# Shaping a minibinder against Stage V sporulation protein S

An exposed lysine on a strand of the target lay cradled by the end of a binder helix and the loop that followed. The target was Stage V sporulation protein S from Erysipelotrichales, possibly a single domain of it, and the binder was an 89-residue minibinder.

Target sequence: MKNGNKVMKITKGVIRTEEGIQDIPAYVTKCSSSLMHFLEEGSTVTIKAMGNRAIANTMKTIARAGKLLETENKILEISTPVFILEKIADTDSELAVFNINVSVR

Starting binder: SDYEERLFKELDKEIDELGKAGISKKTIKELKKFARELLSGVFDKEIFDAAKKRFRFLKKAAKSGQLSEEQVKKAGKQMLVEIFLEIFQ

This is the structural model for those sequences.
Amino acid sequence: MKNGNKVMKITKGVIRTEEGIQDIPAYVTKCSSSLMHFLEEGSTVTIKAMGNRAIANTMKTIARAGKLLETENKILEISTPVFILEKIADTDSELAVFNINVSVR
Amino acid sequence: SDYEERLFKELDKEIDELGKAGISKKTIKELKKFARELLSGVFDKEIFDAAKKRFRFLKKAAKSGQLSEEQVKKAGKQMLVEIFLEIFQ
């Protein structure tokens, strides 16, 4: 039973520290765990990403979740991805935002 | 989610601390709303911790009297946009 739609924003997996830009440890694993949590609740998920590395992390996240679902004899479904031009809050900046919908059959 | 709500509650506490520097409740509410617009769906503690740290610096600057309330609001919004752009671009 589906429990509505959730939005996830998957990033390029970095954070600025005093020592410079650092990778967030196990970022794809963390994203996959969050995705699985929503899917197991019966939610559909819209994943939003901006930029090449964030899109790659999105696909890795989906692939990992799909592998995990396979062990439960479940099939992950994805939509045709689309780019949507979105404004960043009340700034002048617009970004082409990658959107992909994910659900379980 | 409960986890996302906990992350925002921690950030909210840090933004609330601007009140100790004389920043109005209206401005604090606007900054909290803006944070949700940018960070909803992110779900990453390290990103939220970075936001909290920047608000701690903003509080110190506001307490020193260097910034008007409007300048504090602008700086808070800009810090959130900078985090957003750093994690995506």
């Amino acid at each position: 039973m589906k429990n509505g739609n959730k939005v996830m924003k998957i990033t390029k997996g970095v954070i600025r520290t005093e020592e410079g830009i650092q990778d967030i440890p196990a970022y794809v694993t963390k994203c996959s765990s969050s995705l699985m949590h929503f899917l197991e609740e019966g939610s559909t998920v819209t994943i939003k990403a901006m930029g090449n590395r964030a899109i790659a992390n999105t696909m890795k996240t989906i692939a990992r979740a799909g592998k995990l679902l396979e062990t439960e004899n479940k099939i992950l479904e994805i939509s045709t991805p689309v780019f949507i031009l979105e404004k960043i809050a009340d700034t002048d900046s617009e970004l082409a935002v990658f959107n992909i919908n994910v659900s379980v059959r | 989610s409960d986890y996302e709500e906990r992350l925002f509650k921690e950030l909210d506490k840090e933004i609330d601390e601007l009140g100790k520097a004389g920043i109005s409740k209206k401005t604090i509410k606007e900054l909290k709303k803006f944070a949700r617009e940018l960070l909803s769906g992110v779900f990453d503690k390290e990103i939220f911790d970075a936001a909290k740290k920047r608000f701690r610096f903003l509080k110190k600057a506001a307490k020193s009297g260097q910034l008007s309330e409007e300048q504090v609001k602008k700086a808070g919004k800009q810090m959130l946009v900078e985090i957003f752009l750093e994690i995506f671009q």

Every structure and outcome here came from comparing computed models, and none was measured.

That lysine, target Lys9, formed backbone-mediated hydrogen bonds with binder Glu37, Leu38, Ser40 and Gly41. The binder's third helix met target Ile15 and Ile24, while its fourth reached target Thr11, Lys12 and Met50. Each design was built from, and compared with, the best so far, called the working design.

## Design 1: p.Ser40Tyr and p.Ile87Thr

The p.Ser40Tyr, p.Ile87Thr variant was predicted to lose affinity. Binder Ser40, in the loop, had hydrogen-bonded to target Lys9. Binder Ile87, in helix 4, had rested against target Thr11 and shared a backbone hydrogen bond with Lys12. The variant could not be placed reliably on the target, so neither added loop bulk nor added polarity could be singled out.

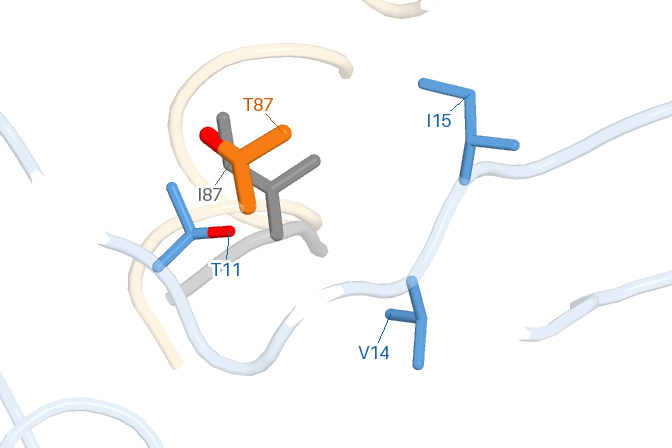
Binder p.Ile87Thr near target Thr11, Val14 and Ile15, with the old side chain gray, the new one orange and target residues blue. Each close-up shows one of several predicted models, with close polar atoms joined by dashes; the description keeps to bonds found in a majority of the models.

## Design 2: p.Phe34Tyr and p.Phe88Leu

For p.Phe34Tyr with p.Phe88Leu, the computed effect on binding was unfavorable. Binder Phe34, in helix 2, had leaned on target Ala89, and binder Phe88, in helix 4, had nestled among target Lys9, Ile10, Thr11 and Met50. No dependable binding arrangement emerged. Leucine may have underfilled that space, although the pairing left the cause open.

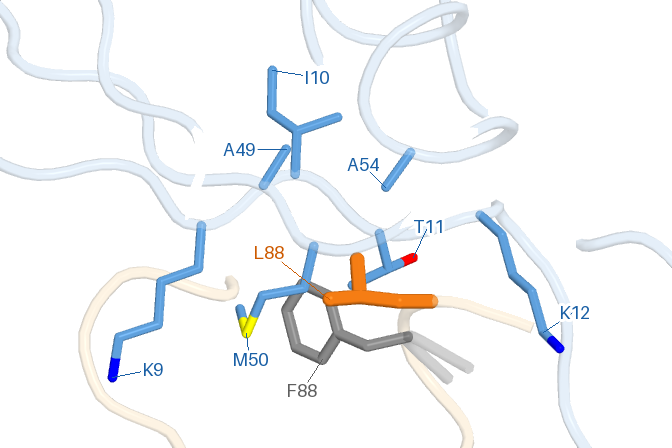
Binder p.Phe88Leu, laid onto the earlier pose, near target Lys9, Ile10, Thr11 and Met50.

## Design 3: p.Ile87Thr

On its own, p.Ile87Thr looked like a worse binder than the working design in the models, and its position on the target was uncertain. Threonine keeps isoleucine's branching but is shorter and carries a hydroxyl. Either residue could supply the backbone bond to target Lys12, so poorer side-chain packing against target Thr11 was a plausible explanation.

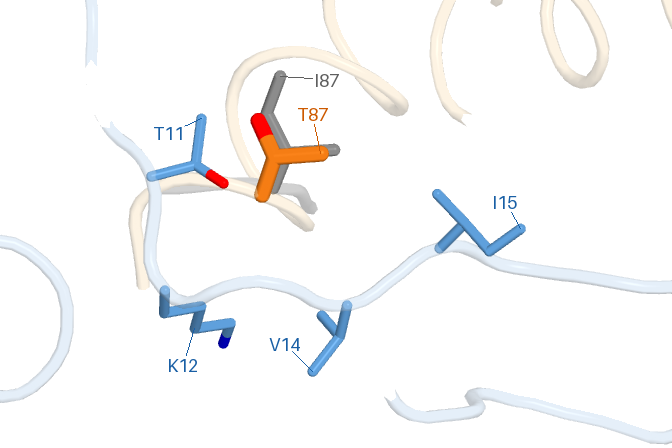
Binder p.Ile87Thr near target Thr11, Lys12, Val14 and Ile15.

## Design 4: p.Phe43Ile

The binder received p.Phe43Ile, and predicted binding declined. From the loop before helix 3, binder Phe43 had lain against target Met8 and Phe38, both good partners for an aromatic ring. With isoleucine, the complex was poorly defined, suggesting that hydrophobicity could not replace the ring's reach and flat shape.

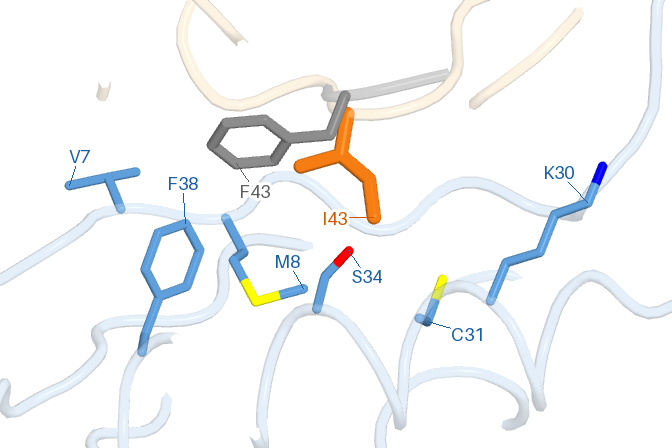
Binder p.Phe43Ile near target Val7, Met8, Lys30 and Phe38.

## Design 5: p.Val42Ala and p.Val81Ala

Modelling p.Val42Ala with p.Val81Ala suggested poorer binding. Binder Val42, in the loop, had pressed against target Lys9, whose long carbon chain offers a nonpolar surface. Binder Val81, in helix 4, had only grazed target Thr91. Trimming both left no trustworthy model of the complex, and their contributions could not be separated.

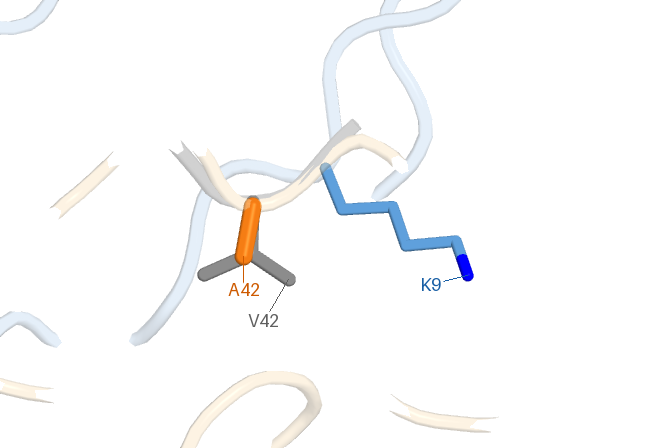
Binder p.Val42Ala beside target Lys9.

## Design 6: p.Asp44Tyr and p.Phe88Gln

The p.Asp44Tyr, p.Phe88Gln variant was expected to lose affinity. Binder Asp44, in the loop, had touched target Ile24, while binder Phe88 had occupied the space by target Ile10 and Met50. The new contacts could not be determined. A polar amide may have suited that largely nonpolar space badly, but the bulky tyrosine could also have interfered.

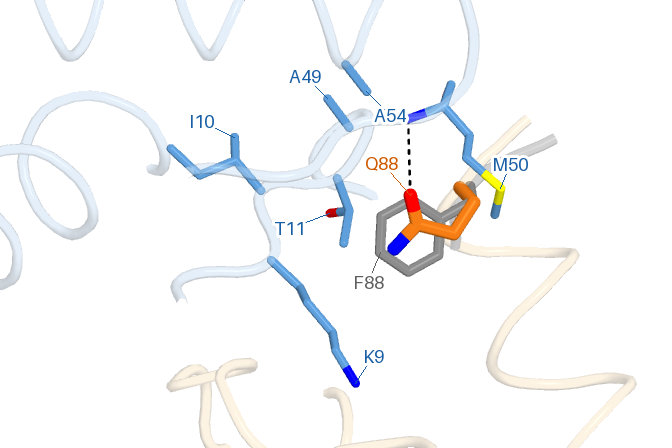
Binder p.Phe88Gln near target Lys9, Ile10, Thr11 and Met50.

## Design 7: p.Phe34Tyr and p.Ala50Leu

Together, p.Phe34Tyr and p.Ala50Leu had a favorable predicted effect on binding. Binder Tyr34 kept the contact with target Ala89 and also lay against Asp90, hydrogen-bonding to it, as a hydroxyl readily does with a carboxylate. In helix 3, binder Leu50 gave up alanine's contact with target Ile15 and merely brushed Arg16. Elsewhere, binder Glu37 gained packing with target Ala89, and binder Glu86 a backbone hydrogen bond to target Lys12.

The tyrosine offered the clearer explanation, though neither mutation was isolated. It also shifted suspicion in design 2 toward p.Phe88Leu. Both new mutations entered the working design.

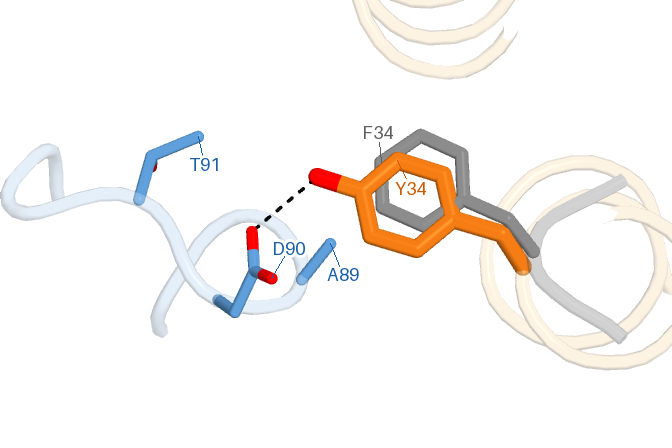
Binder p.Phe34Tyr near target Ala89, Asp90 and Thr91.

## Design 8: p.Phe43Ile

In this new background, p.Phe43Ile looked like a far worse binder by prediction. Binder Phe43 had still been resting on target Met8 and Phe38, and its replacement again left the docking unresolved. The gains elsewhere apparently could not compensate for losing the ring.

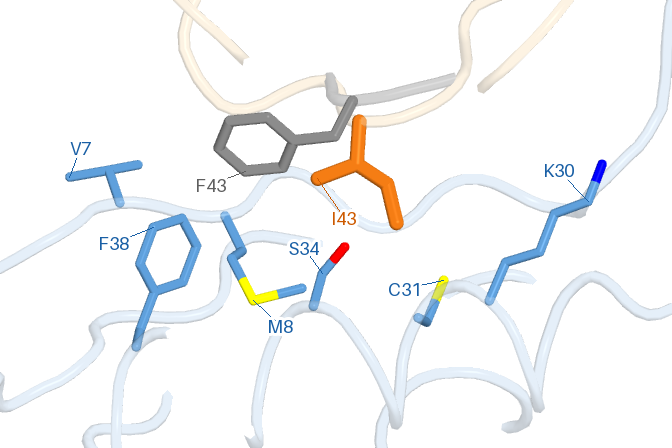
Binder p.Phe43Ile near target Met8, Cys31, Ser34 and Phe38.

## Design 9: p.Ile87Thr

When p.Ile87Thr was introduced into the working design, the computed outcome was a steep decline. Binder Ile87 had retained its contacts with target Thr11 and Lys12, whereas the threonine variant found no convincing placement. The drop may have exceeded that in design 3 simply because there was now more to lose.

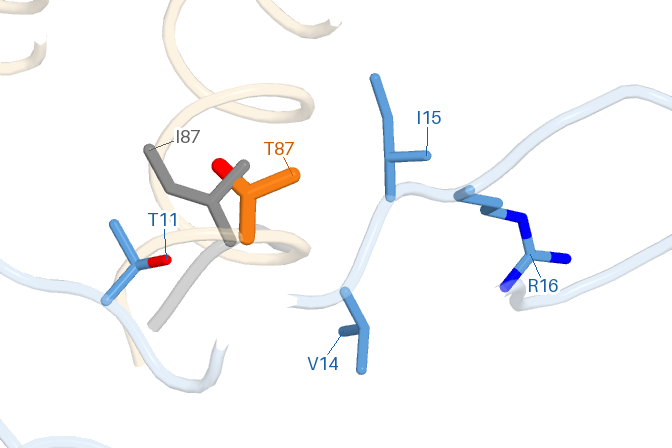
Binder p.Ile87Thr near target Thr11, Val14, Ile15 and Arg16.

## Design 10: p.Phe43Ile and p.Phe88Trp

Evaluating p.Phe43Ile with p.Phe88Trp pointed to much poorer predicted binding. The mutations replaced the binder ring against target Met8 and Phe38 and enlarged the one against target Lys9, Thr11 and Met50. No reliable complex resulted. Since p.Phe43Ile alone had caused a large loss, this revealed little about tryptophan except that it provided no rescue.

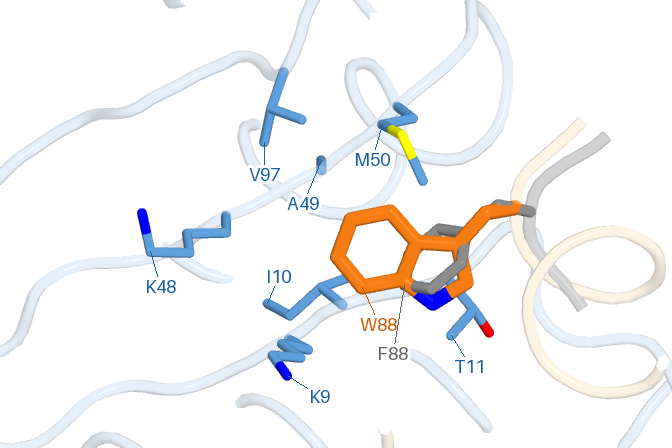
Binder p.Phe88Trp near target Lys9, Ile10, Thr11 and Met50.

## Design 11: p.Ser40Tyr and p.Phe43Ile

The p.Ser40Tyr, p.Phe43Ile variant lost predicted affinity. Both mutations fell in the binder loop that hydrogen-bonded to target Lys9 and covered Met8 and Phe38. The loss was milder than with p.Phe43Ile alone, but with the binder's placement uncertain, no contact could explain the difference.

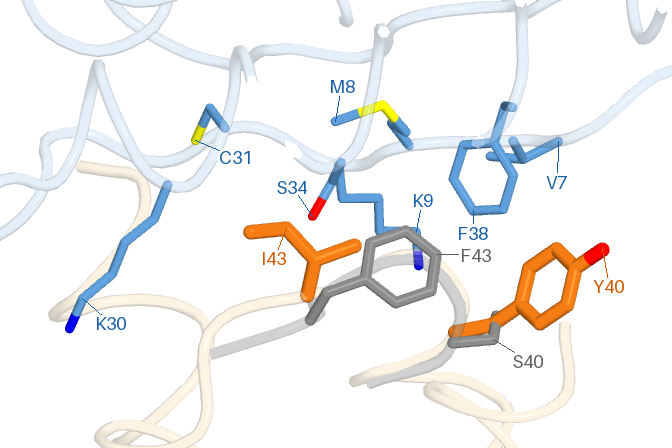
Binder p.Ser40Tyr and p.Phe43Ile near target Met8, Lys9 and Phe38.

## Design 12: p.Ile87Leu and p.Phe88Ile

The modelled effect of p.Ile87Leu with p.Phe88Ile was strongly unfavorable. The original binder pair had fitted against target Lys9, Thr11 and Met50, with Ile87 bonding to the Lys12 backbone. Both replacements were hydrophobic, yet no credible arrangement was found. Shape therefore seemed to matter at one position or both.

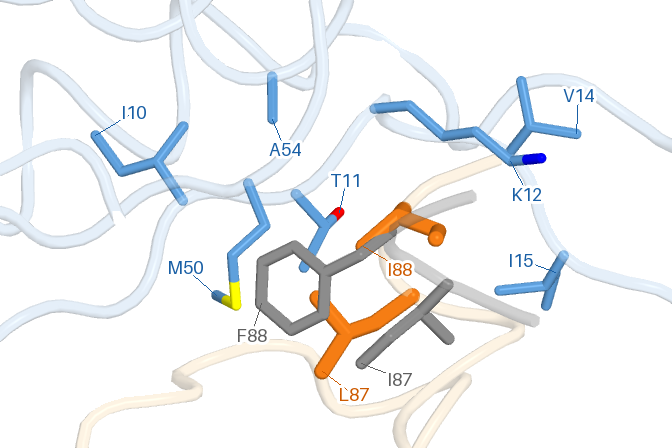
Binder p.Ile87Leu and p.Phe88Ile, laid onto the earlier pose, near target Thr11, Lys12 and Met50.

## Design 13: p.Phe57Glu and p.Leu80Met

With p.Phe57Glu and p.Leu80Met, the variant looked like a better binder than the working design in the calculations. Neither binder position, in helices 3 and 4 respectively, touched the target consistently before or after, and binder Leu38 lost its hydrogen bond to target Lys9. The contacts did not explain the gain, which might have arisen within the binder's own fold. Both mutations were carried forward.

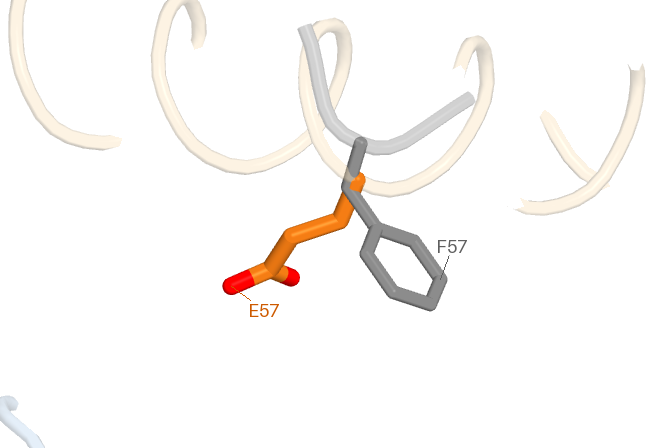
Binder p.Phe57Glu, with no target residue close enough to be drawn.

## Design 14: p.Leu50Met

The binder was given p.Leu50Met, and predicted binding improved. Where leucine had only skimmed target Arg16, binder Met50 settled against both Ile15 and Arg16. Its flexible, unbranched chain probably recovered the contact alanine had made while also reaching the arginine. Meanwhile, the salt bridge to target Lys30 passed from binder Glu46 to Asp44. The methionine joined the working design.

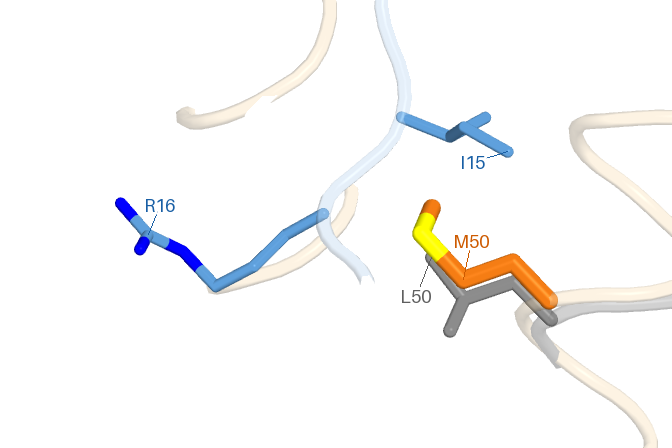
Binder p.Leu50Met near target Ile15 and Arg16.

## Design 15: p.Ile47Leu and p.Glu86Ile

Modelling p.Ile47Leu with p.Glu86Ile suggested far poorer binding. Binder Ile47, in helix 3, had contacted target Thr11 and Ile24. Binder Glu86, in helix 4, had lain along target Arg16 and formed a salt bridge that isoleucine cannot make. The variant had no well-defined placement, and lost charge pairing, altered packing or both could have been responsible.

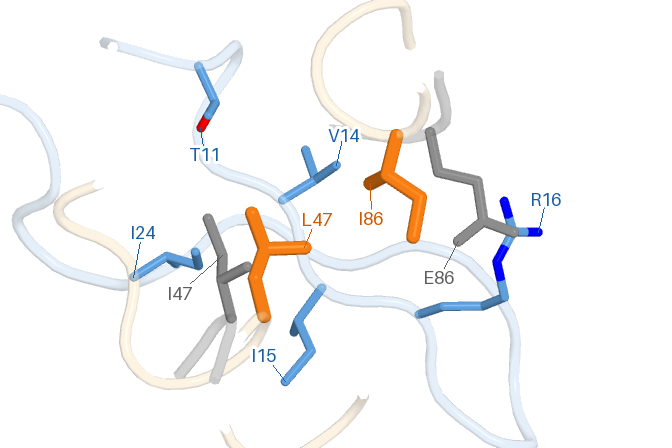
Binder p.Ile47Leu and p.Glu86Ile near target Thr11, Ile15, Arg16 and Ile24.

## Design 16: p.Phe43Tyr and p.Ile87Ser

The p.Phe43Tyr, p.Ile87Ser variant was predicted to lose a great deal of affinity. It added a hydroxyl to the binder ring facing target Met8 and Phe38, and shrank the side chain against target Thr11. The resulting complex was unreliable. By analogy with threonine, serine could have accounted for the loss, leaving tyrosine's effect unknown.

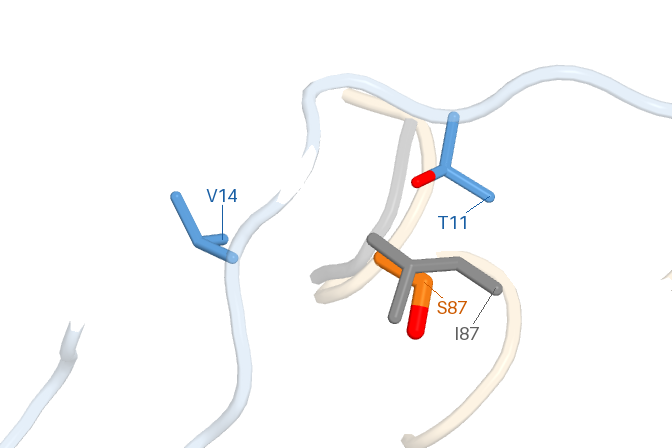
Binder p.Ile87Ser near target Thr11 and Val14.

## The best design

Design 14 was the best overall, with a confidently modelled interface and far better predicted binding than the start. It carried p.Phe34Tyr, p.Ala50Met, p.Phe57Glu and p.Leu80Met.

Final binder: SDYEERLFKELDKEIDELGKAGISKKTIKELKKYARELLSGVFDKEIFDMAKKRFRELKKAAKSGQLSEEQVKKAGKQMMVEIFLEIFQ

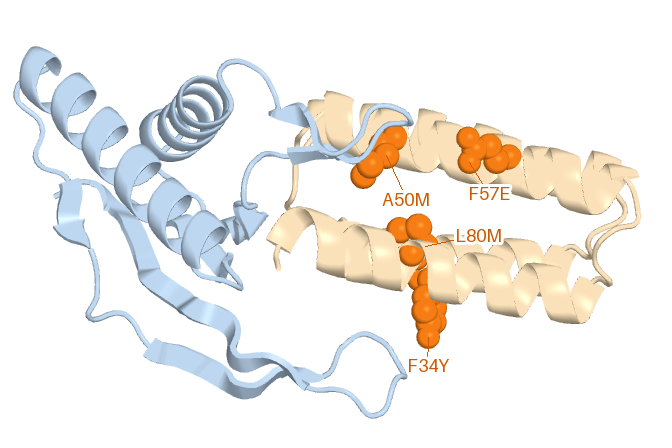
The whole final complex, with the target pale blue, the binder pale orange and side chains that differ from the start as orange spheres.

## What the target wants from a binder

The predictions most clearly favored an aromatic ring at binder Phe43, against target Met8 and Phe38, and a branched hydrophobe at binder Ile87, against target Thr11. They also favored flexible Met50 over leucine beside target Ile15 and Arg16.

Evidence from paired mutations was weaker. It supported binder Tyr34 as a hydrogen-bond donor to target Asp90, Phe88 as a ring by target Met50, Ile47 against target Ile24, and compact Ser40 and nonpolar Val42 around target Lys9. Binder Glu57 and Met80 accompanied an unexplained gain.

The best model also paired opposite charges: binder Asp44 with target Lys30, binder Lys53 with target Glu18, binder Lys77 with target Asp90, and binder Glu86 with target Arg16. Like charges remained close, with binder Arg54 near target Arg16 and binder Glu57 near target Glu18, and relieving them went untested.

The predictions argued against replacing the ring at binder position 43 with isoleucine or making position 87 small and polar. More tentatively, they discouraged replacing binder Phe88 or removing the charge of binder Glu86.